Minibinder design against a bacterial damage-inducible protein

The starting design is an 82-residue minibinder that lays two helices against a bacterial damage-inducible protein. Nothing here is measured in a lab: the structures and the effect of every mutation are computed predictions.

Target sequence: MNDELLKLSNQISDILKKLNHTVAVSESSAGGLISAHLLAIPGASAYFIGSAVLYTRKASEAFINVTDEDLTGIRSATQEYALFNARRVKEMLGTTWGIAETGASGPTGNRYGDPAGHSAIAISGLVEESVTISTNNSDRELNMIEFTKKTFEEFISVISD

Starting design: DEALRRELVNVQGRYDRYVQEYKDALAELPRVEAALAAGRESGEGRYRLRLQRRSAEGKINWTPDMIESKARRIAELEEELS

This is the structural model for those sequences.
Amino acid sequence: MNDELLKLSNQISDILKKLNHTVAVSESSAGGLISAHLLAIPGASAYFIGSAVLYTRKASEAFINVTDEDLTGIRSATQEYALFNARRVKEMLGTTWGIAETGASGPTGNRYGDPAGHSAIAISGLVEESVTISTNNSDRELNMIEFTKKTFEEFISVISD
Amino acid sequence: DEALRRELVNVQGRYDRYVQEYKDALAELPRVEAALAAGRESGEGRYRLRLQRRSAEGKINWTPDMIESKARRIAELEEELS
Repeated sequence: MNDELLKLSNQISDILKKLNHTVAVSESSAGGLISAHLLAIPGASAYFIGSAVLYTRKASEAFINVTDEDLTGIRSATQEYALFNARRVKEMLGTTWGIAETGASGPTGNRYGDPAGHSAIAISGLVEESVTISTNNSDRELNMIEFTKKTFEEFISVISD
Repeated sequence: DEALRRELVNVQGRYDRYVQEYKDALAELPRVEAALAAGRESGEGRYRLRLQRRSAEGKINWTPDMIESKARRIAELEEELS
């Protein structure tokens, strides 16, 4: 576990418990770090309902029932794809919020031309938001951590506003 | 090509939805700001208004890129189908 990420997930835990809100998570290149750090806080069952690590199209098809029509004209590592995933997990798990991350952790970029360190995150729920992240770094593990950090910072910003 | 025609219909629908979201956000933002300035809400009500403001601001910022992306894809598909 990363200490900085645990500080952020503690803040998320406190806010969600006070609001009586719940969250579902979709992860791609973050690899499960978002879910793991949300789960690491005692009492997480009050707000963390579940997640999926959707690293491949097969996983999306199997775990969140993605079809070809769902994604026609949409590619991974975009805000549009992140919004789709956030909405889908929120709807499937019946949560207040859905959050999603999709990107390219490196050391190479993805097949669409996005460089290593590129990610998109989205939040769906009472309101919707999406942002793009650029770390300008090719270190895979550092990018996975940074993508998780930015996802938490954006979610805190939304739920504490 | 039936696959291309199906994609064109879907992308046009997404384009139209993003345009409508942009327009709705432009209309909503001044209403929410006026409500916040009036100060009639507190607690949970004020929290919801702040979220609505943030959502409208975000949509104004990110939907233009999506609109442009879909317009470009529509032009490509129409050229391939011509």

Binder helix 1 runs along the target from Glu69 to Glu80. Helix 2 meets the same region at one end, then crosses the target's Leu83 and its Leu126 to Glu129 stretch to reach the C-terminal helix. The target surface mixes acidic side chains with small hydrophobic patches. Every mutation is in the binder, and each trial is built on and compared with the reference, meaning the best design so far.

Trial 1. R54W replaces an arginine in helix 2 that forms salt bridges with the target's Glu129 and Glu154, hydrogen bonds to Ser157 and lies against Val158. Under R54W, predicted binding is far worse, and the variant has no reliable placement on the target. Tryptophan is bulky and uncharged, so the likely cost is the loss of a positive group that pairs with both glutamates.

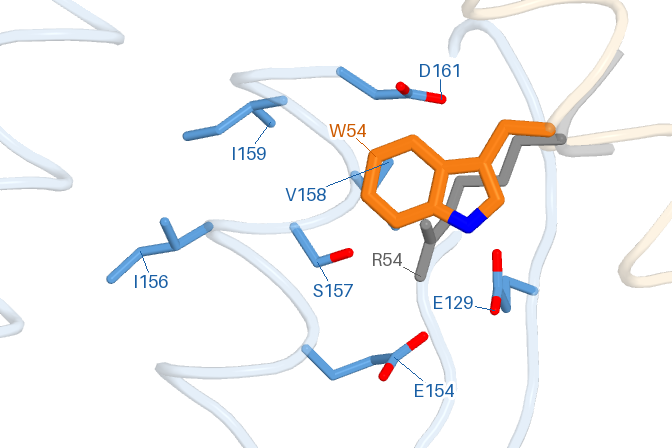
R54W overlaid on the reference pose near the target's Glu129, Glu154 and Ser157, with the old side chain gray, the new one orange and target residues blue. Each close-up shows one of several predicted models, with close polar atoms joined by dashes; only those that persist from model to model count as bonds in the text.

Trial 2. R50A shortens a helix 2 arginine that only grazes the target's Asp161. If R50A is introduced, binding is expected to weaken sharply, and the position of the binder becomes uncertain. So slight a contact does not explain this, although the arginine may offer general charge attraction to an acidic surface.

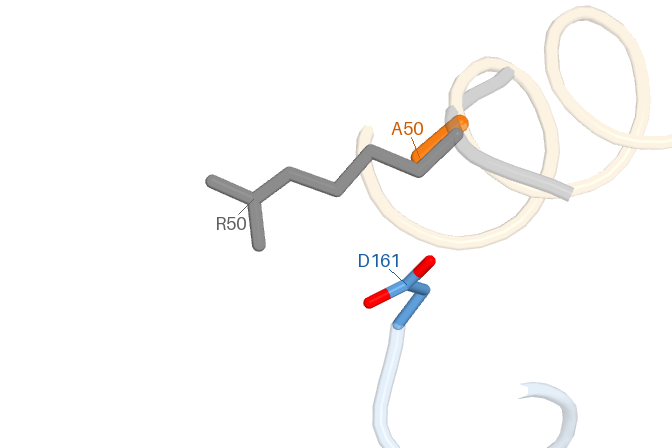
R50A beside the target's Asp161.

Trial 3. R6I/R54Q changes Arg6 in helix 1, which pairs with the target's Glu69, and Arg54, which pairs with Glu129 and Glu154. These mutations severely compromise predicted affinity and leave no dependable binding mode. Glutamine can hydrogen bond but cannot form salt bridges, so the result fits trial 1 in suggesting a need for charge at position 54. The effect of Ile6 cannot be separated out.

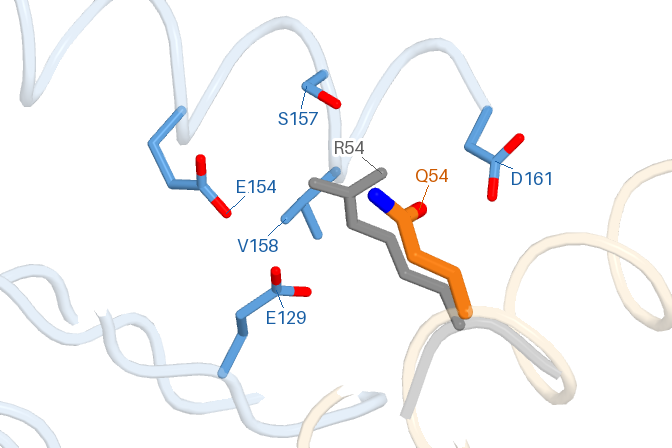
R54Q overlaid on the reference pose near the target's Glu129, Glu154 and Ser157.

Trial 4. L51E/W62E replaces two hydrophobic residues in helix 2: Leu51, which rests on the target's Leu126 and Val127, and Trp62, which covers Leu83. Under this pair, modelled binding is much worse, with no well-defined complex. Carboxylates probably suit neither these nonpolar patches nor their acidic surroundings, but either mutation could account for the loss.

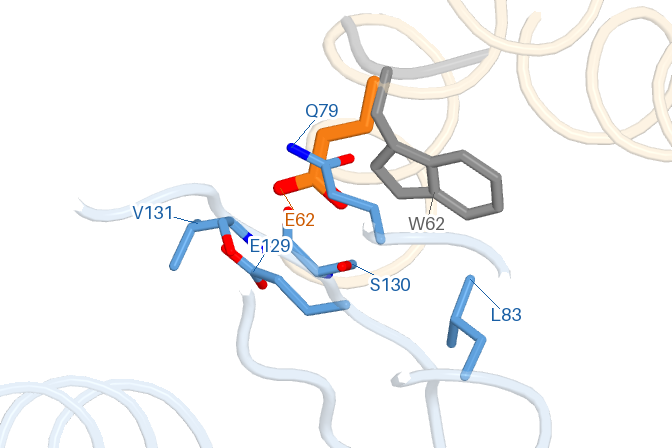
W62E overlaid on the reference pose near the target's Leu83, Glu129 and Ser130.

Trial 5. M66F changes a helix 2 methionine that lies against the target's Gln79 and Glu80. With M66F in the binder, binding is predicted to improve, and this variant becomes the reference. Phe66 keeps those contacts and also reaches the target's Leu83. Elsewhere, binder Arg54 gains a hydrogen bond to the backbone of Ser157, and binder Trp62 meets Ser130. A flat, rigid ring plausibly covers this face of the target helix better than a flexible methionine does.

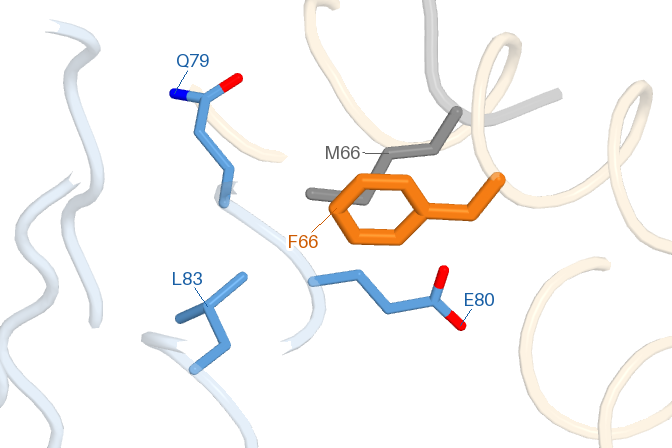
M66F beside the target's Gln79, Glu80 and Leu83.

Trial 6. S69G removes the side chain of the binder's Ser69, in helix 2, which has no persistent contact with the target. The mutation spares predicted affinity, leaving it about the same, and is not carried forward. Gly69 makes no steady contact either, while binder Tyr47 picks up a hydrogen bond to the backbone of the target's Val158. The serine hydroxyl appears to contribute little.

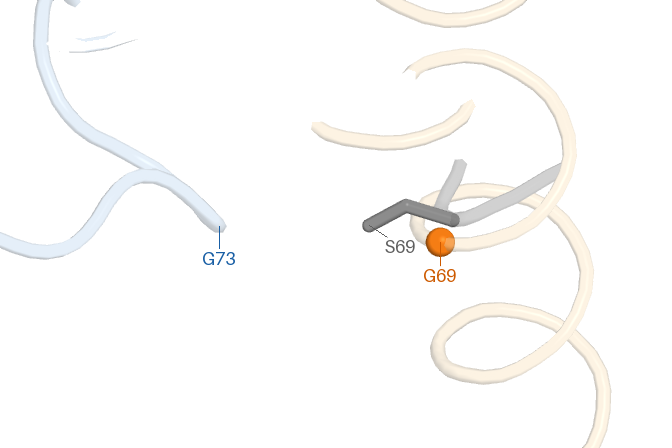
S69G near the target's Gly73.

Trial 7. F66N replaces the ring that covers the target's Gln79, Glu80 and Leu83. Under F66N, computed binding is far worse, and the binder cannot be placed with confidence. Asparagine is short and polar, and probably cannot supply the nonpolar cover that methionine and phenylalanine both give.

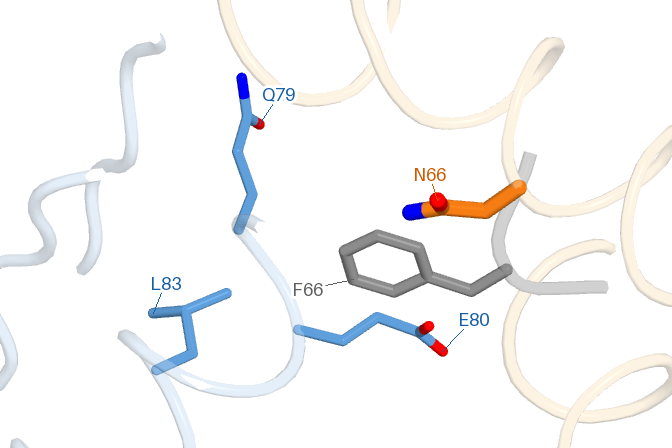
F66N beside the target's Gln79, Glu80 and Leu83.

Trial 8. R14Y/E21Y changes two charged residues in helix 1. Arg14 hydrogen bonds to the backbone of the target's Glu69 and Asp70 and leans on Ile74, while Glu21 forms a salt bridge with the target's Arg87. If both tyrosines are introduced, binding is predicted to weaken greatly, and no clear docking emerges. Tyrosine is probably a poor substitute for a flexible cation among backbone carbonyls, and it cannot keep the salt bridge. The trial does not show which loss matters more.

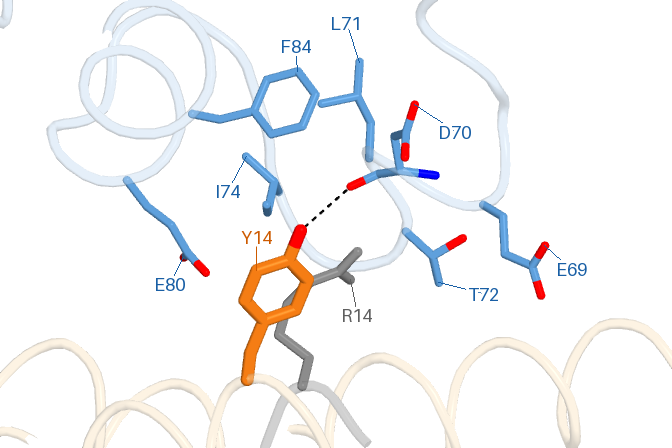
R14Y near the target's Glu69, Asp70, Thr72 and Ile74.

Trial 9. Q52I changes a helix 2 glutamine that just brushes the target's Val127. The mutation compromises predicted affinity and is dropped. Ile52 comes into no fuller contact with Val127. Binder Tyr47 trades its backbone hydrogen bond with the target's Ile159 for one with Ser157, and binder Arg54 loses its own bond to that serine's backbone. Binder Asn10 gains a bond to the backbone of Glu69, but binder Glu44 comes close to the like-charged Asp161. The cost may come from a small shift of the helix, with no new packing to offset it.

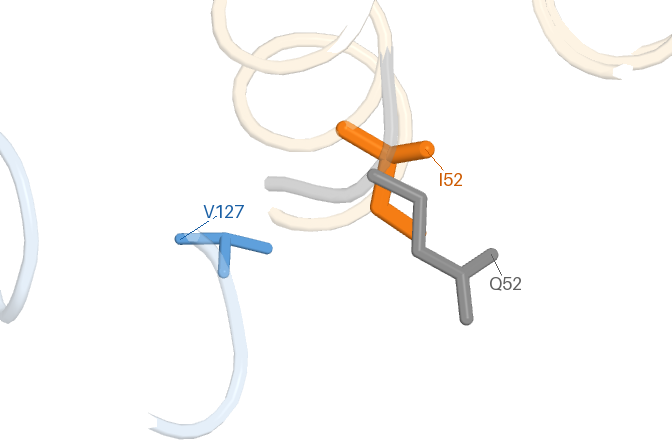
Q52I beside the target's Val127.

Trial 10. S69K puts a long, positive side chain in place of the binder's Ser69, which has no lasting target contact. Under S69K, predicted binding is far worse, and the arrangement of the complex is unresolved. The contacts offer no explanation. Since glycine is tolerated, lysine may be too large here, or may be repelled by the target's nearby Arg75.

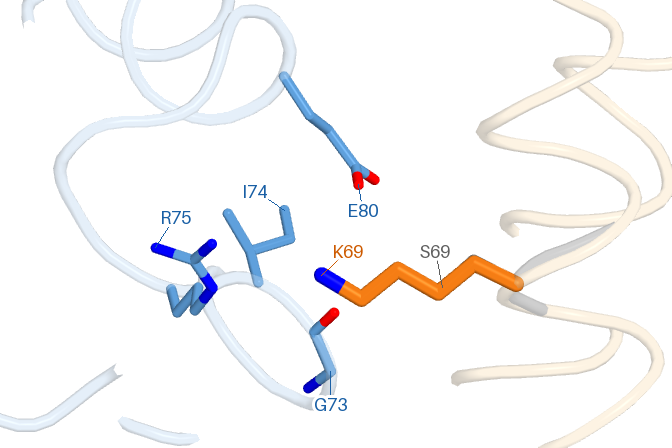
S69K overlaid on the reference pose near the target's Gly73, Ile74, Arg75 and Glu80.

Trial 11. R6E reverses the charge of Arg6, which pairs with the target's Glu69 in the starting design but has no steady partner in the current reference. If R6E is introduced, binding is expected to stay about the same, so the reference is retained. Glu6 also stays clear of the target, and binder Arg54 loses some packing against Glu129. Position 6 appears peripheral, which points to R54Q as the likelier cause in trial 3, though isoleucine is never tested alone.

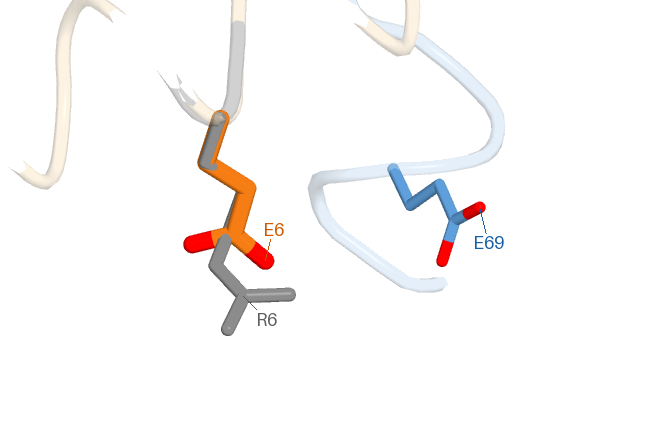
R6E near the target's Glu69.

Trial 12. F66W/K70E enlarges the ring that lies on the target's Gln79, Glu80 and Leu83, and reverses the charge of binder Lys70, which pairs with Glu80 and hydrogen bonds to the backbone of Gly73. The pair heavily compromises modelled affinity, and no trustworthy pose remains. A glutamate at position 70 would be expected to repel Glu80 and cannot donate the hydrogen bond. Tryptophan may also be too large, but its own effect is unknown.

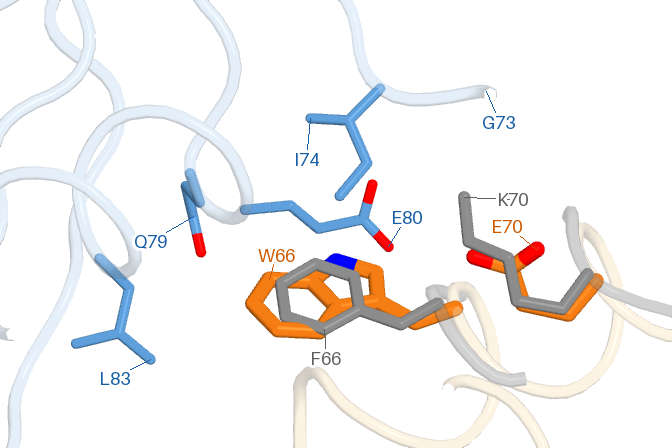
F66W/K70E near the target's Gly73, Gln79, Glu80 and Leu83.

Trial 13. L51Y replaces the leucine that now sits against the target's Val127 and Val158. Under L51Y, computed binding is much worse. Tyr51 does reach the target, at Trp97, Leu126 and Val127, but binder Tyr47 loses its hydrogen bond to the backbone of Ile159 and its contact with Asp161, and binder Arg54 loses packing against Glu129. The larger ring probably wedges this part of helix 2 out of place, so its new contacts come at its neighbors' expense.

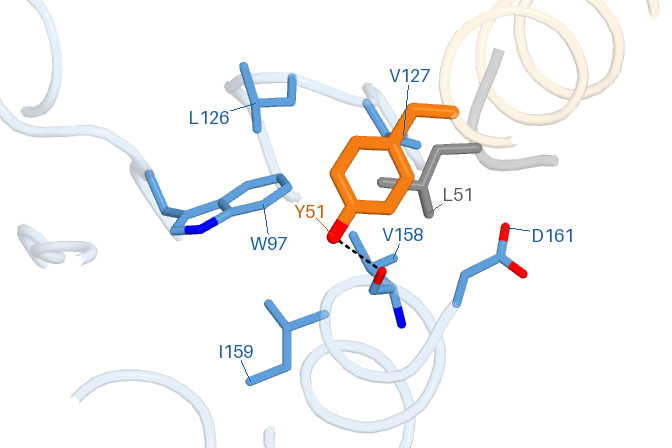
L51Y near the target's Trp97, Leu126, Val127 and Val158.

Trial 14. N10R lengthens a helix 1 asparagine that is in marginal contact with the target's Glu69. With N10R in the binder, binding is predicted to weaken drastically, and the binder has no settled position. The light original contact does not account for this. Crowding against the target near Thr72 is one possibility, and a nearby acid is evidently no guarantee that arginine will help.

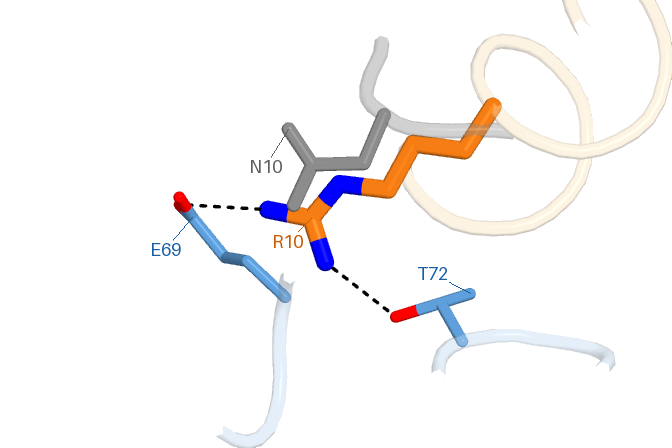
N10R near the target's Glu69 and Thr72.

Trial 15. Y47F removes the hydroxyl from a helix 2 tyrosine that hydrogen bonds to the backbone of the target's Ile159 and lies against Ile159 and Asp161. The mutation boosts predicted affinity and joins M66F in the reference. Phe47 gives up the hydrogen bond but nestles against the target's Ile159, Ser160 and Asp161, and binder Lys59 gains contact with Glu128. The ring seems to be the useful part, and it may settle more easily without a polar group to satisfy.

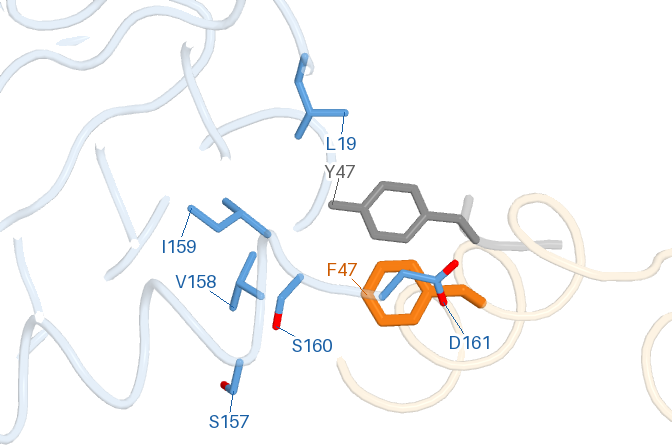
Y47F near the target's Leu19, Ile159, Ser160 and Asp161.

Trial 16. R14K changes the arginine that donates hydrogen bonds to the backbone of the target's Glu69 and Asp70 and rests on Ile74. Under R14K, predicted binding is better, and the mutation is carried forward. Lys14 keeps the contacts with Glu69 and Ile74 and bonds to the backbone of Thr72 in place of Asp70. It preserves the charge and flexibility that tyrosine lacks, and its compact amino group may fit among these carbonyls better than a broad guanidinium.

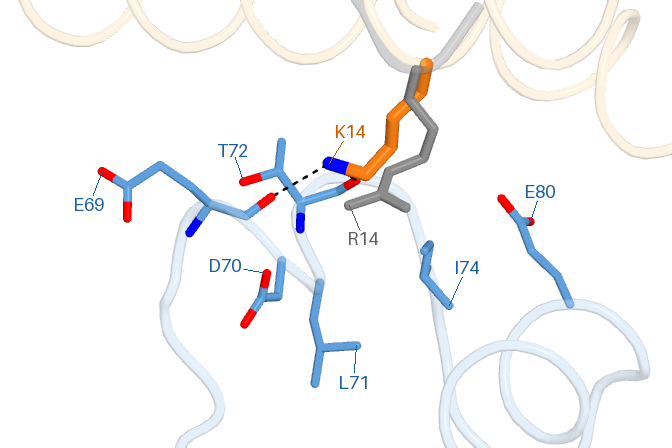
R14K near the target's Glu69, Asp70, Thr72 and Ile74.

Trial 17. S55N/W62F changes two residues in helix 2. Ser55 touches the target's Val127 and hydrogen bonds to the backbone of Glu128, while Trp62 lies across Leu83, Glu129 and Ser130. If both mutations are introduced, binding is expected to improve, and both enter the reference. Asn55 keeps the serine's contacts, and Phe62 stays on Leu83 and Glu129 while exchanging Ser130 for Glu128. Binder Phe47 now reaches the target's Leu19 and binder Arg54 reaches Val127, although Phe66 leaves Leu83 and Lys59 approaches the target's like-charged Arg87. A smaller ring may let the helix seat more closely, but neither mutation can be credited alone.

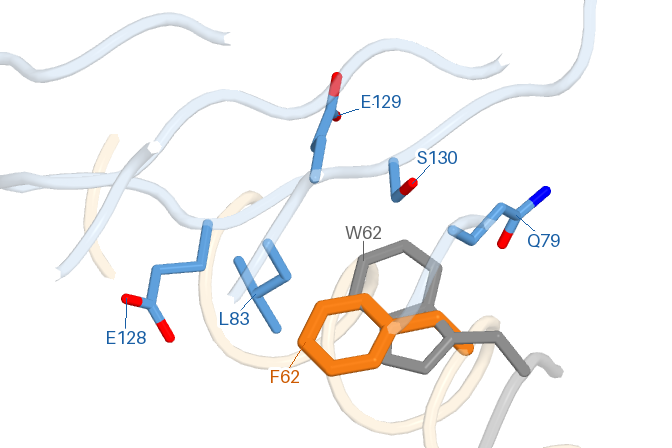
W62F near the target's Leu83, Glu128, Glu129 and Ser130.

Trial 18. F66K replaces the phenylalanine that now rests on the target's Gln79 and Glu80. The mutation badly compromises predicted affinity, and the binder loses any reliable placement. Lysine could in principle pair with Glu80, but binder Lys70 already does so. Taken with F66N, this suggests that position 66 needs nonpolar surface more than a polar or charged group.

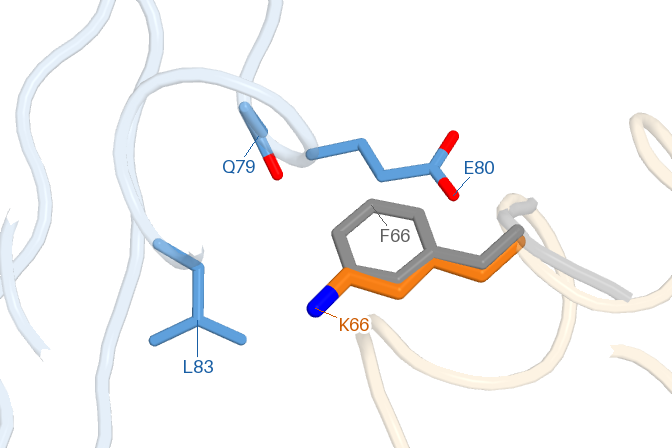
F66K overlaid on the reference pose near the target's Gln79, Glu80 and Leu83.

The best design overall is the one from trial 17, carrying R14K/Y47F/S55N/W62F/M66F. Its interface is modelled with confidence, and it is predicted to bind far better than the starting design.

Final design: DEALRRELVNVQGKYDRYVQEYKDALAELPRVEAALAAGRESGEGRFRLRLQRRNAEGKINFTPDFIESKARRIAELEEELS

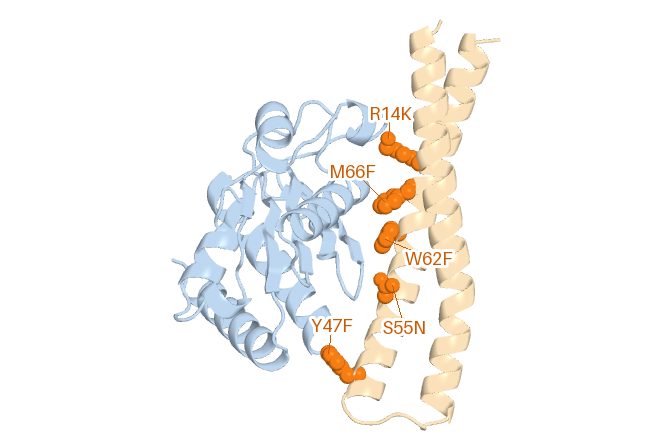
The final complex, with the target pale blue, the binder pale orange and the side chains that differ from the start as orange spheres.

The predictions favor a binder that places positive charges precisely and covers the nonpolar patches between them. Binder position 54 is best left as arginine, between the target's Glu129 and Glu154, and position 14 does best as lysine, facing the backbone of Glu69 and Thr72. Binder Lys70 and Glu21 pair with the target's Glu80 and Arg87 and look worth keeping, although each is changed only alongside another residue. Binder Arg50 also appears important despite its slight contact.

For packing, the predictions favor phenylalanine at binder position 47, by the target's C-terminus, and at 66, over Gln79 and Glu80. Position 51 suits leucine, against the target's Leu126 and Val127. Position 62 suits an aromatic ring over Leu83, with phenylalanine favored in combination with Asn55. Binder position 6 tolerates charge reversal. The changes to avoid are removing the charge at binder position 54, putting polar or charged residues at 66, making 51 and 62 acidic together, enlarging 51 to tyrosine, placing isoleucine at 52, and adding long cations at 10 or 69, even though the target surface is acidic.